User: An arginine stands beside a hydrophobic patch on my target, a lipocalin-like domain-containing protein from Pontibacter. How does this 88-residue minibinder meet that surface?

Target: MKTTITSLFSLLFASAFLVGCEDCGSATITEPTVADTEWLVYSSGDTAVFKDENADTVWYVRTGIYAQSTPGDGYNVSDECIEKLNTQIANIMEDTREAADQRQPYLGTLILSKPDSLLVRIGVGTQATWSIDTAAATQEKEVNGKTYTGVYVLEGEGTKDTDVKNVYFNKSDGFLYVEFNNGRKLELIEVR

Starting binder: MLSKEELEEKLDKALEIFINFTKDDKKTNEYLRRILEARKAGEVIIKLGEGRLIFIVLETPYGARYAVFAKEIGDIIKIYIQKLPPKN

Modelled complex:
């Protein structure tokens, strides 16, 4: 009887979650604070509505939220004893169109919670990612006739037509504007 | 209740997302890429545990072994990866 599979599963999983090996104590896991999670912006059920370069609407919904425990500073994934773990969370908004070749790239927000700091990243599909310097000065930007404050302006580095040129992002509303080198763009109408 | 196939799809999606966001962390990026490649190539043993736990053991050609755990908690897919001791 192969009945030990479930027992091994439970034992291995518990051991992994405790991040213990023979002489290691239980690991300390840094979880995000409520303040940390505000940088993810979008909640379950949120819909972000954009206007594209043709004045057509593009609808994004949250399709997934993913968490990963990662080794804390001073540890590597290969270490036998990892006594400190951080938490990384990625929040993903996707274009609702059924045909995949018609969808705009997904929009991602990500945090990595550390004991004394927070790393914030955003991304447009697989085309570009940025770290947000949360201490940097922000700007005001007008998008679709509305003025937004607290705006981070992020420039793409790629030169291909499909690469991202500019992104406007703020903590309260998320992605405000996405522009690609080929003139495609997304301008926020609302987050419902 | 998610099926095994649905949990595997969510695991693959999570790995792809974190690979995309860790391009500037070469060790983490390579580690996640190897796990995703092994999973897609069918080079791993995939077991479903109770509580919607996906458990995968990866073995490299050089004998290193890794356990990948994925668990659904509400609408979150939580992933943990741990290096296993060498097999005797």
């Amino acid at each position: 009887m192969k009945t030990t599979i479930t027992s091994l599963f439970s034992l291995l999983f518990a051991s992994a979650f405790l991040v213990g090996c023979e002489d290691c104590g239980s690991a300390t896991i840094t979880e995000p604070t409520v303040a940390d999670t505000e940088w993810l912006v979008y909640s379950s059920g949120d819909t972000a509505v954009f206007k594209d370069e043709n004045a057509d609407t593009v609808w994004y919904v949250r399709t997934g939220i993913y968490a990963q425990s990662t080794p804390g500073d001073g540890y590597n994934v290969s270490d036998e004893c990892i006594e400190k773990l951080n938490t990384q969370i990625a929040n993903i908004m996707e274009d609702t169109r059924e045909a995949a070749d018609q969808r705009q790239p997904y929009l991602g927000t990500l945090i990595l919670s550390k004991p004394d700091s927070l790393l914030v990243r955003i991304g447009v599909g697989t085309q570009a990612t940025w770290s947000i310097d949360t201490a940097a000065a922000t700007q005001e930007k007008e998008v679709n006739g509305k003025t937004y404050t607290g705006v981070y302006v992020l420039e793409g580095e790629g030169t291909k037509d499909t690469d991202v040129k500019n992104v406007y992002f703020n903590k309260s509303d998320g992605f405000l504007y996405v522009e690609f080198n080929n003139g495609r763009k997304l301008e926020l109408i609302e987050v419902r | 209740m998610l099926s095994k196939e649905e949990l595997e799809e969510k695991l693959d999606k999570a790995l792809e997302i974190f690979i995309n966001f860790t391009k500037d962390d070469k060790k983490t990026n390579e580690y996640l890429r190897r796990i995703l490649e092994a999973r897609k190539a069918g080079e791993v043993i995939i077991k479903l545990g109770e509580g919607r736990l996906i458990f995968i053991v990866l073995e490299t050609p050089y004998g290193a072994r890794y356990a990948v755990f994925a668990k659904e908690i509400g609408d979150i897919i939580k992933i943990y990866i741990q290096k296993l001791p060498p097999k005797n």

Expert: The binder's first helix lays F18 and F21 on the patch, and its D24 forms a salt bridge with that arginine, target R121. Its fourth strand pairs with the target strand running from I65 to S69. All structures and outcomes here are computer predictions, not measurements.

User: Binder F21 lies against target G108, L110, R121, I122, G123 and T129, and its backbone hydrogen-bonds to R121. What does F21R do?

Expert: It ranks far worse than the start, with no reliable pose. Arginine probably puts a charge on a largely nonpolar floor, close to the target's own positive R121.

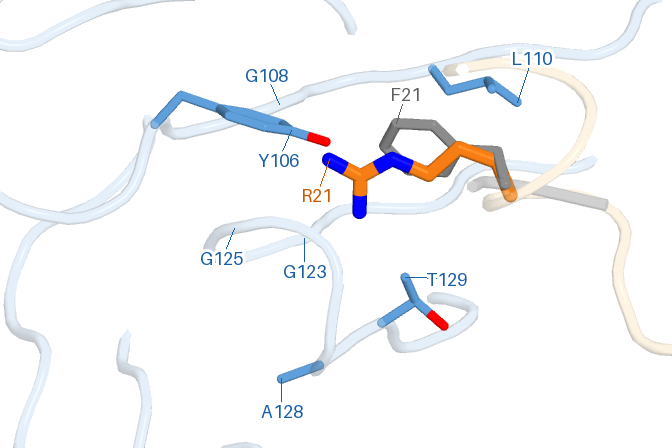
F21R near target G108, L110 and G123, with the old side chain gray, the new one orange and target residues blue. Dashes in these pictures mark polar contacts in a single prediction; a bond that most other predictions lack is treated as absent in the text.

User: Binder F18 rests on target Y66, A67, Q68, Q88, A90 and L110. How about F18L?

Expert: That mutant ranks far worse, and its placement is uncertain. Leucine is still hydrophobic, but it may be too small to cover the broad surface under the ring.

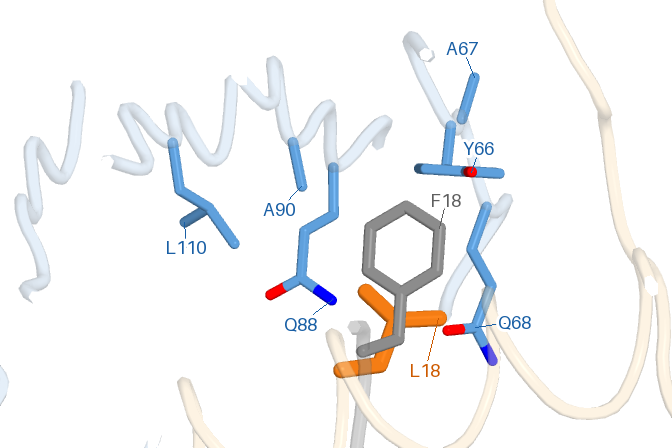
F18L among target Y66, Q68, Q88, A90 and L110.

User: Binder N20 hydrogen-bonds to target Y106 and the G125 backbone and touches T126, while binder I79 pairs with the backbone of A67 and S69. What about N20Q+I79Y?

Expert: The pair ranks worse and yields no dependable complex. The longer glutamine could overshoot its partners, or tyrosine could crowd the paired strands; their effects can't be separated.

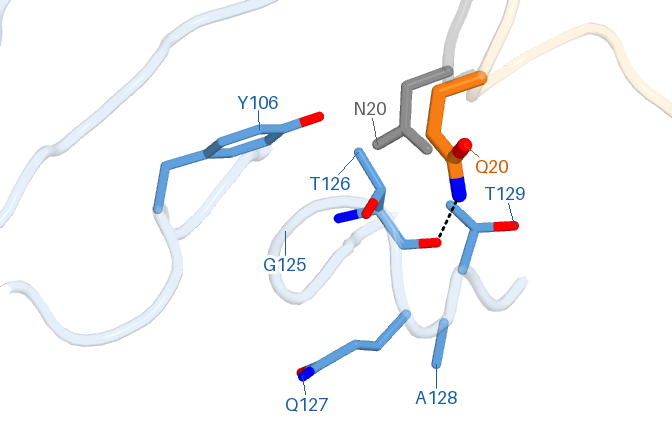
N20Q near target Y106, G125 and T126.

User: And A14P+I81L? Binder A14 sits against target Y66, and I81 grazes target Q68.

Expert: This ranks far worse, without a trustworthy pose. Proline lacks the backbone hydrogen a helix needs, which makes it the natural suspect, though I81L may contribute.

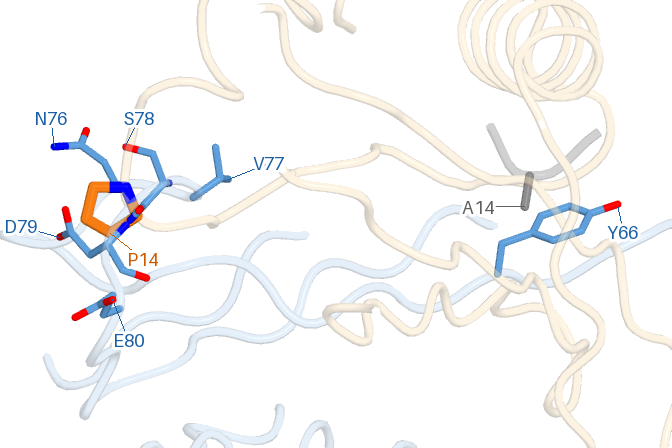
A14P near target Y66, with the mutant overlaid on the earlier pose.

User: What if binder F21, on the patch around target L110, takes the substitution F21K?

Expert: The mutant ranks far worse, and no clear binding mode emerges. As with arginine, a positive charge seems poorly suited to this nonpolar spot.

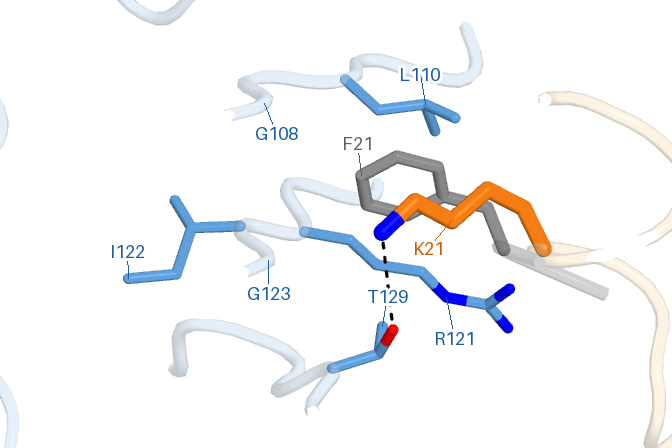
F21K beside target G108, L110, R121 and G123.

User: Binder K71, on the third strand, has no lasting target contact. How does K71I fare?

Expert: It ranks about the same, so the start remains the current lead. The isoleucine brushes target L12, while binder F55 loses target F9. So light a touch presumably adds little.

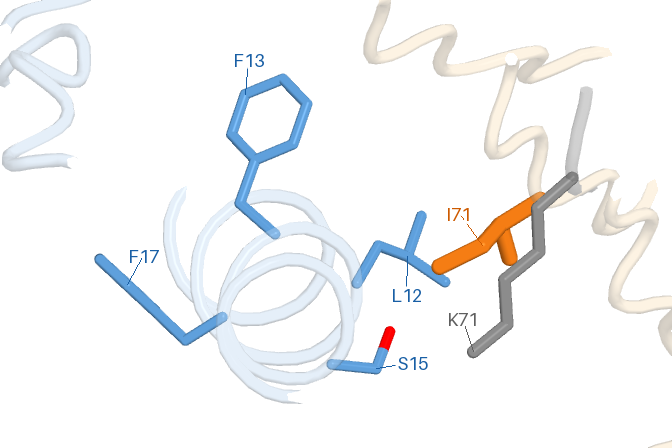
K71I near target L12, F13 and S15.

User: What about F21L, replacing the binder ring that spans target G108, L110 and G123?

Expert: It ranks better and becomes the current lead. Leucine keeps only the L110 contact. Elsewhere, binder K83 gains hydrogen bonds to the backbone of target V77 and D79, and binder P86 meets E80. Binder F18, F55 and K78 lose target A67, F9 and E31, respectively. Leucine keeps the position nonpolar, and the gain may come from those distant adjustments.

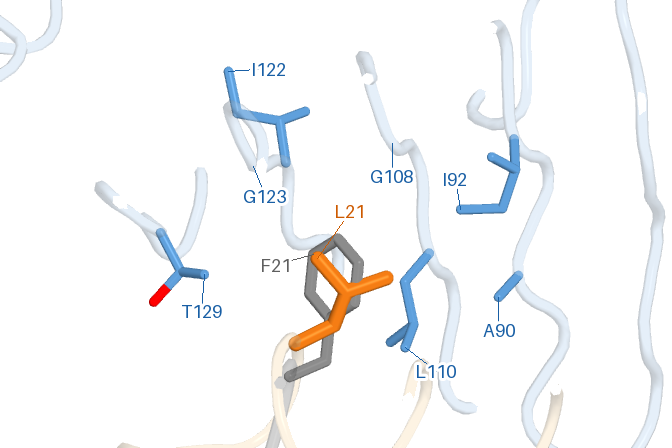
F21L near target G108, L110 and G123.

User: In this lead, binder I79 pairs with target A67 and S69 and leans on Q68. What does I79T do?

Expert: It ranks far worse, and the binder has no well-defined position. Threonine can make the same backbone bonds, so the loss of hydrophobic bulk is the likelier cause.

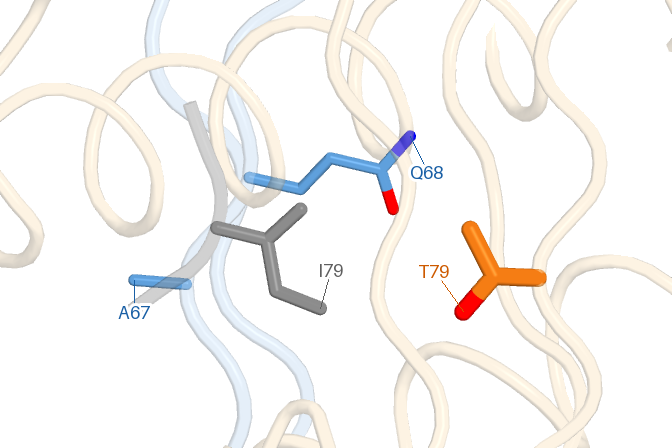
I79T beside target A67 and Q68, with the mutant overlaid on the earlier pose.

User: And I79R, at the same contact with target Q68?

Expert: Arginine also ranks far worse, leaving the pose unresolved. Together with threonine, it suggests that this position needs a nonpolar side chain, perhaps to support the binder's own fold as well as the pairing.

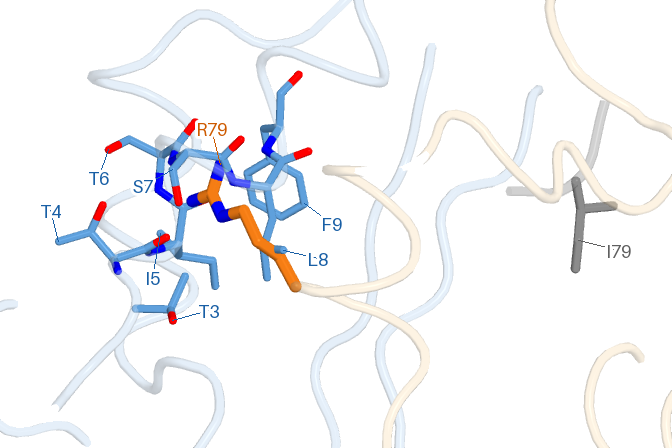
I79R with target residues T3 through F9, the mutant overlaid on the earlier pose.

User: Binder D25, in the loop after the first helix, just reaches target R121. What happens with D25A?

Expert: It ranks worse. Alanine makes no persistent contact, although binder F18 regains target A67 and the binder L21 backbone bonds to R121. A negative charge near that arginine may help even without close contact.

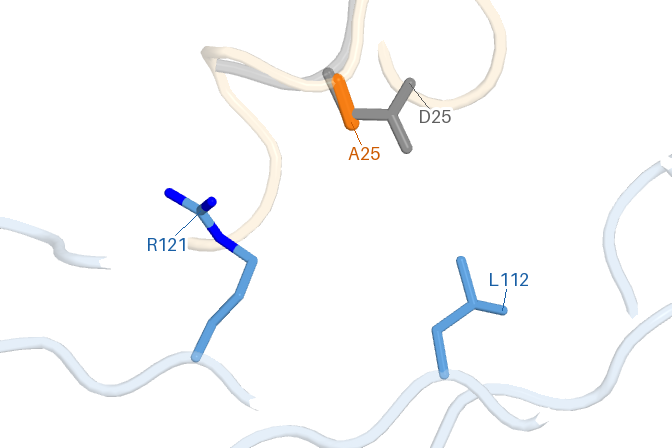
D25A near target L112 and R121.

User: Neither L48 nor I73, on the binder's first and third strands, holds on to the target. How does L48K+I73E do?

Expert: This mutant ranks better and takes over as the current lead. K48 stays clear of the target, E73 skims target L8, and binder Y80 loses target I29. Those contacts don't explain the gain. Charged residues might suit the binder's surface there, but neither substitution can be credited alone.

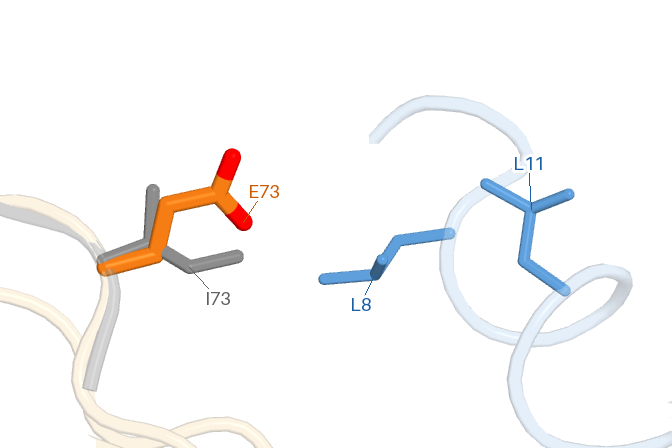
I73E near target L8 and L11.

User: Binder T22 lightly touches target Q88, L110 and R121, and D25 grazes R121. What about T22F+D25S?

Expert: The combination ranks worse. F22 settles against target L110, L112, L119 and R121, while S25 makes no stable contact. Losing the aspartate could be responsible, as D25A suggests, so the ring's own effect is unknown.

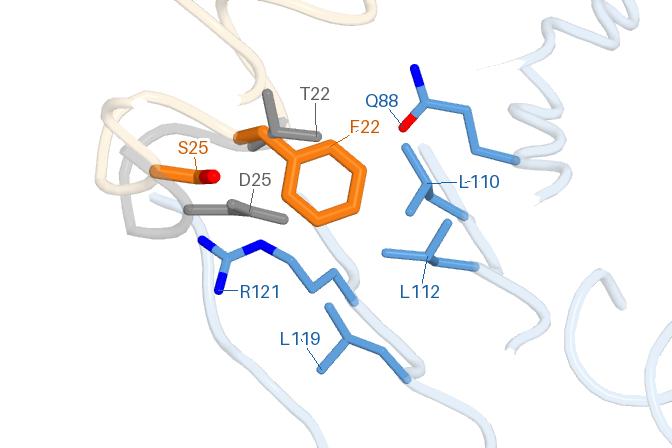
T22F+D25S near target Q88, L110, L112, L119 and R121.

User: Binder I76 rests on target I65, and binder K83 now hydrogen-bonds to the backbone of S78 and D79. What comes of I76S+K83R?

Expert: The ranking is essentially unchanged, and the lead stays. S76 hydrogen-bonds to target R62 and the backbone of T63 and G64. R83 bonds to the backbone of target V77 and D79 and touches I82, and binder I77 extends the pairing to T63. The new polar contacts may only offset the lost hydrophobic one.

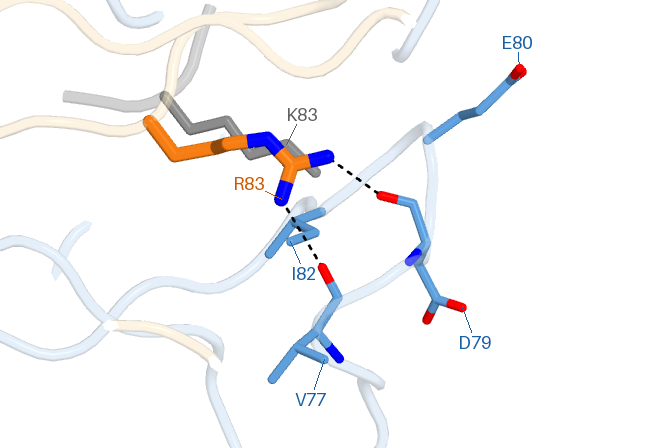
K83R near target V77, D79 and I82, with the old binder overlaid on the new pose.

User: Binder Q82 makes glancing contact with target F13 and A16. How about Q82K?

Expert: It ranks level with the current lead and isn't kept. The lysine hydrogen-bonds to the backbone of target G25, but a bond to a probably flexible loop may be worth little.

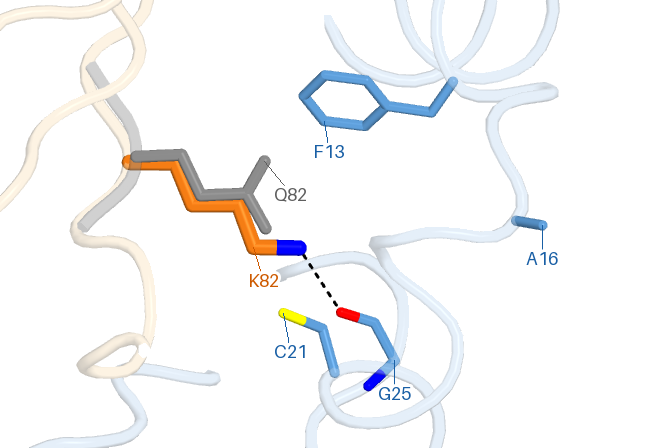
Q82K near target F13, A16 and G25.

User: Binder L21 touches only target L110. What does L21F do, with K48 and E73 present?

Expert: It ranks better, making it the current lead. The ring again covers target G108, L110, R121, I122, G123 and T129, and the backbone bond to R121 returns. The glycines plausibly leave room for a flat ring. Since leucine ranks better in the starting background, though, the preference between these hydrophobic residues seems to depend on the rest of the binder.

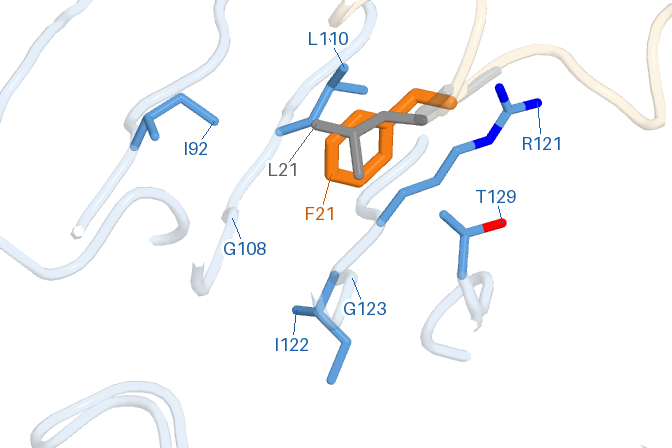
L21F among target G108, L110, R121, I122, G123 and T129.

User: Binder Y31 contacts target P71 and I82, and binder Y80 lies against F9, L12, F13 and L85. What about Y31H+Y80D?

Expert: It ranks about the same and isn't carried forward. The pose shifts: H31 meets target V77, and D80 keeps only F9. Binder K13 and F18 gain target Y66 and A67, while binder F18, F55 and F69 lose I89, V19 and S15, respectively. The rearrangement may compensate for the missing tyrosines.

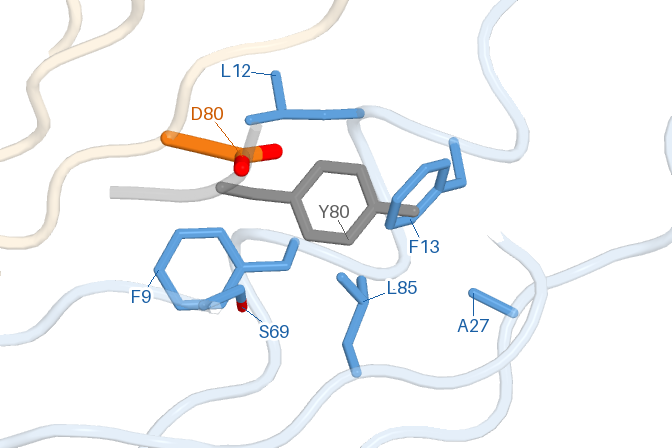
Y80D near target F9, L12, F13 and L85.

User: Which design comes out on top, and what does this target want?

Expert: The best is the starting binder with L48K+I73E, position 21 having returned to phenylalanine. It ranks far better than the start, and its predicted interface is confident.

Final binder: MLSKEELEEKLDKALEIFINFTKDDKKTNEYLRRILEARKAGEVIIKKGEGRLIFIVLETPYGARYAVFAKEEGDIIKIYIQKLPPKN

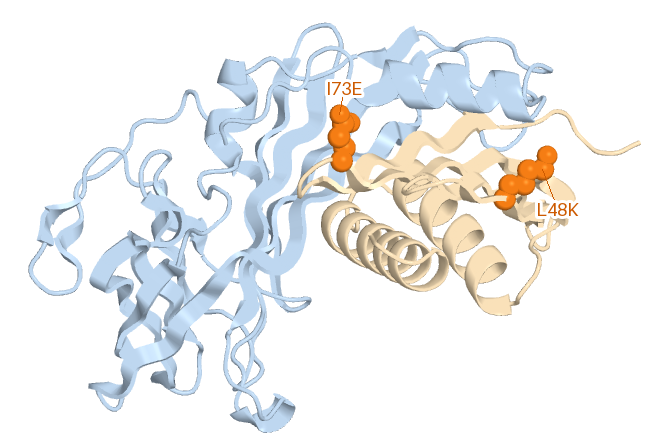
The final complex, with the target pale blue, the binder pale orange and side chains that differ from the start as orange spheres.

The predictions favor a first helix with phenylalanine at binder position 18, over target Y66, A90 and L110, and a hydrophobic residue at 21, over L110. Phenylalanine is preferred at 21 in the final background. They also favor isoleucine at binder 79, where the fourth strand pairs with the target, and aspartate at binder 25, near target R121.

The best design retains binder A14 against target Y66, N20 bonding to Y106, and the salt bridges from binder K13, D24 and D75 to target E94, R121 and R62, though none is tested alone. Binder K48 and E73 are favored as a pair, for unclear reasons.

The predictions argue against positive charge at binder 21, leucine at 18, polar or charged residues at 79, removing the aspartate at 25 and, less certainly, proline in the first helix. Extra contacts around the edges don't by themselves improve predicted binding.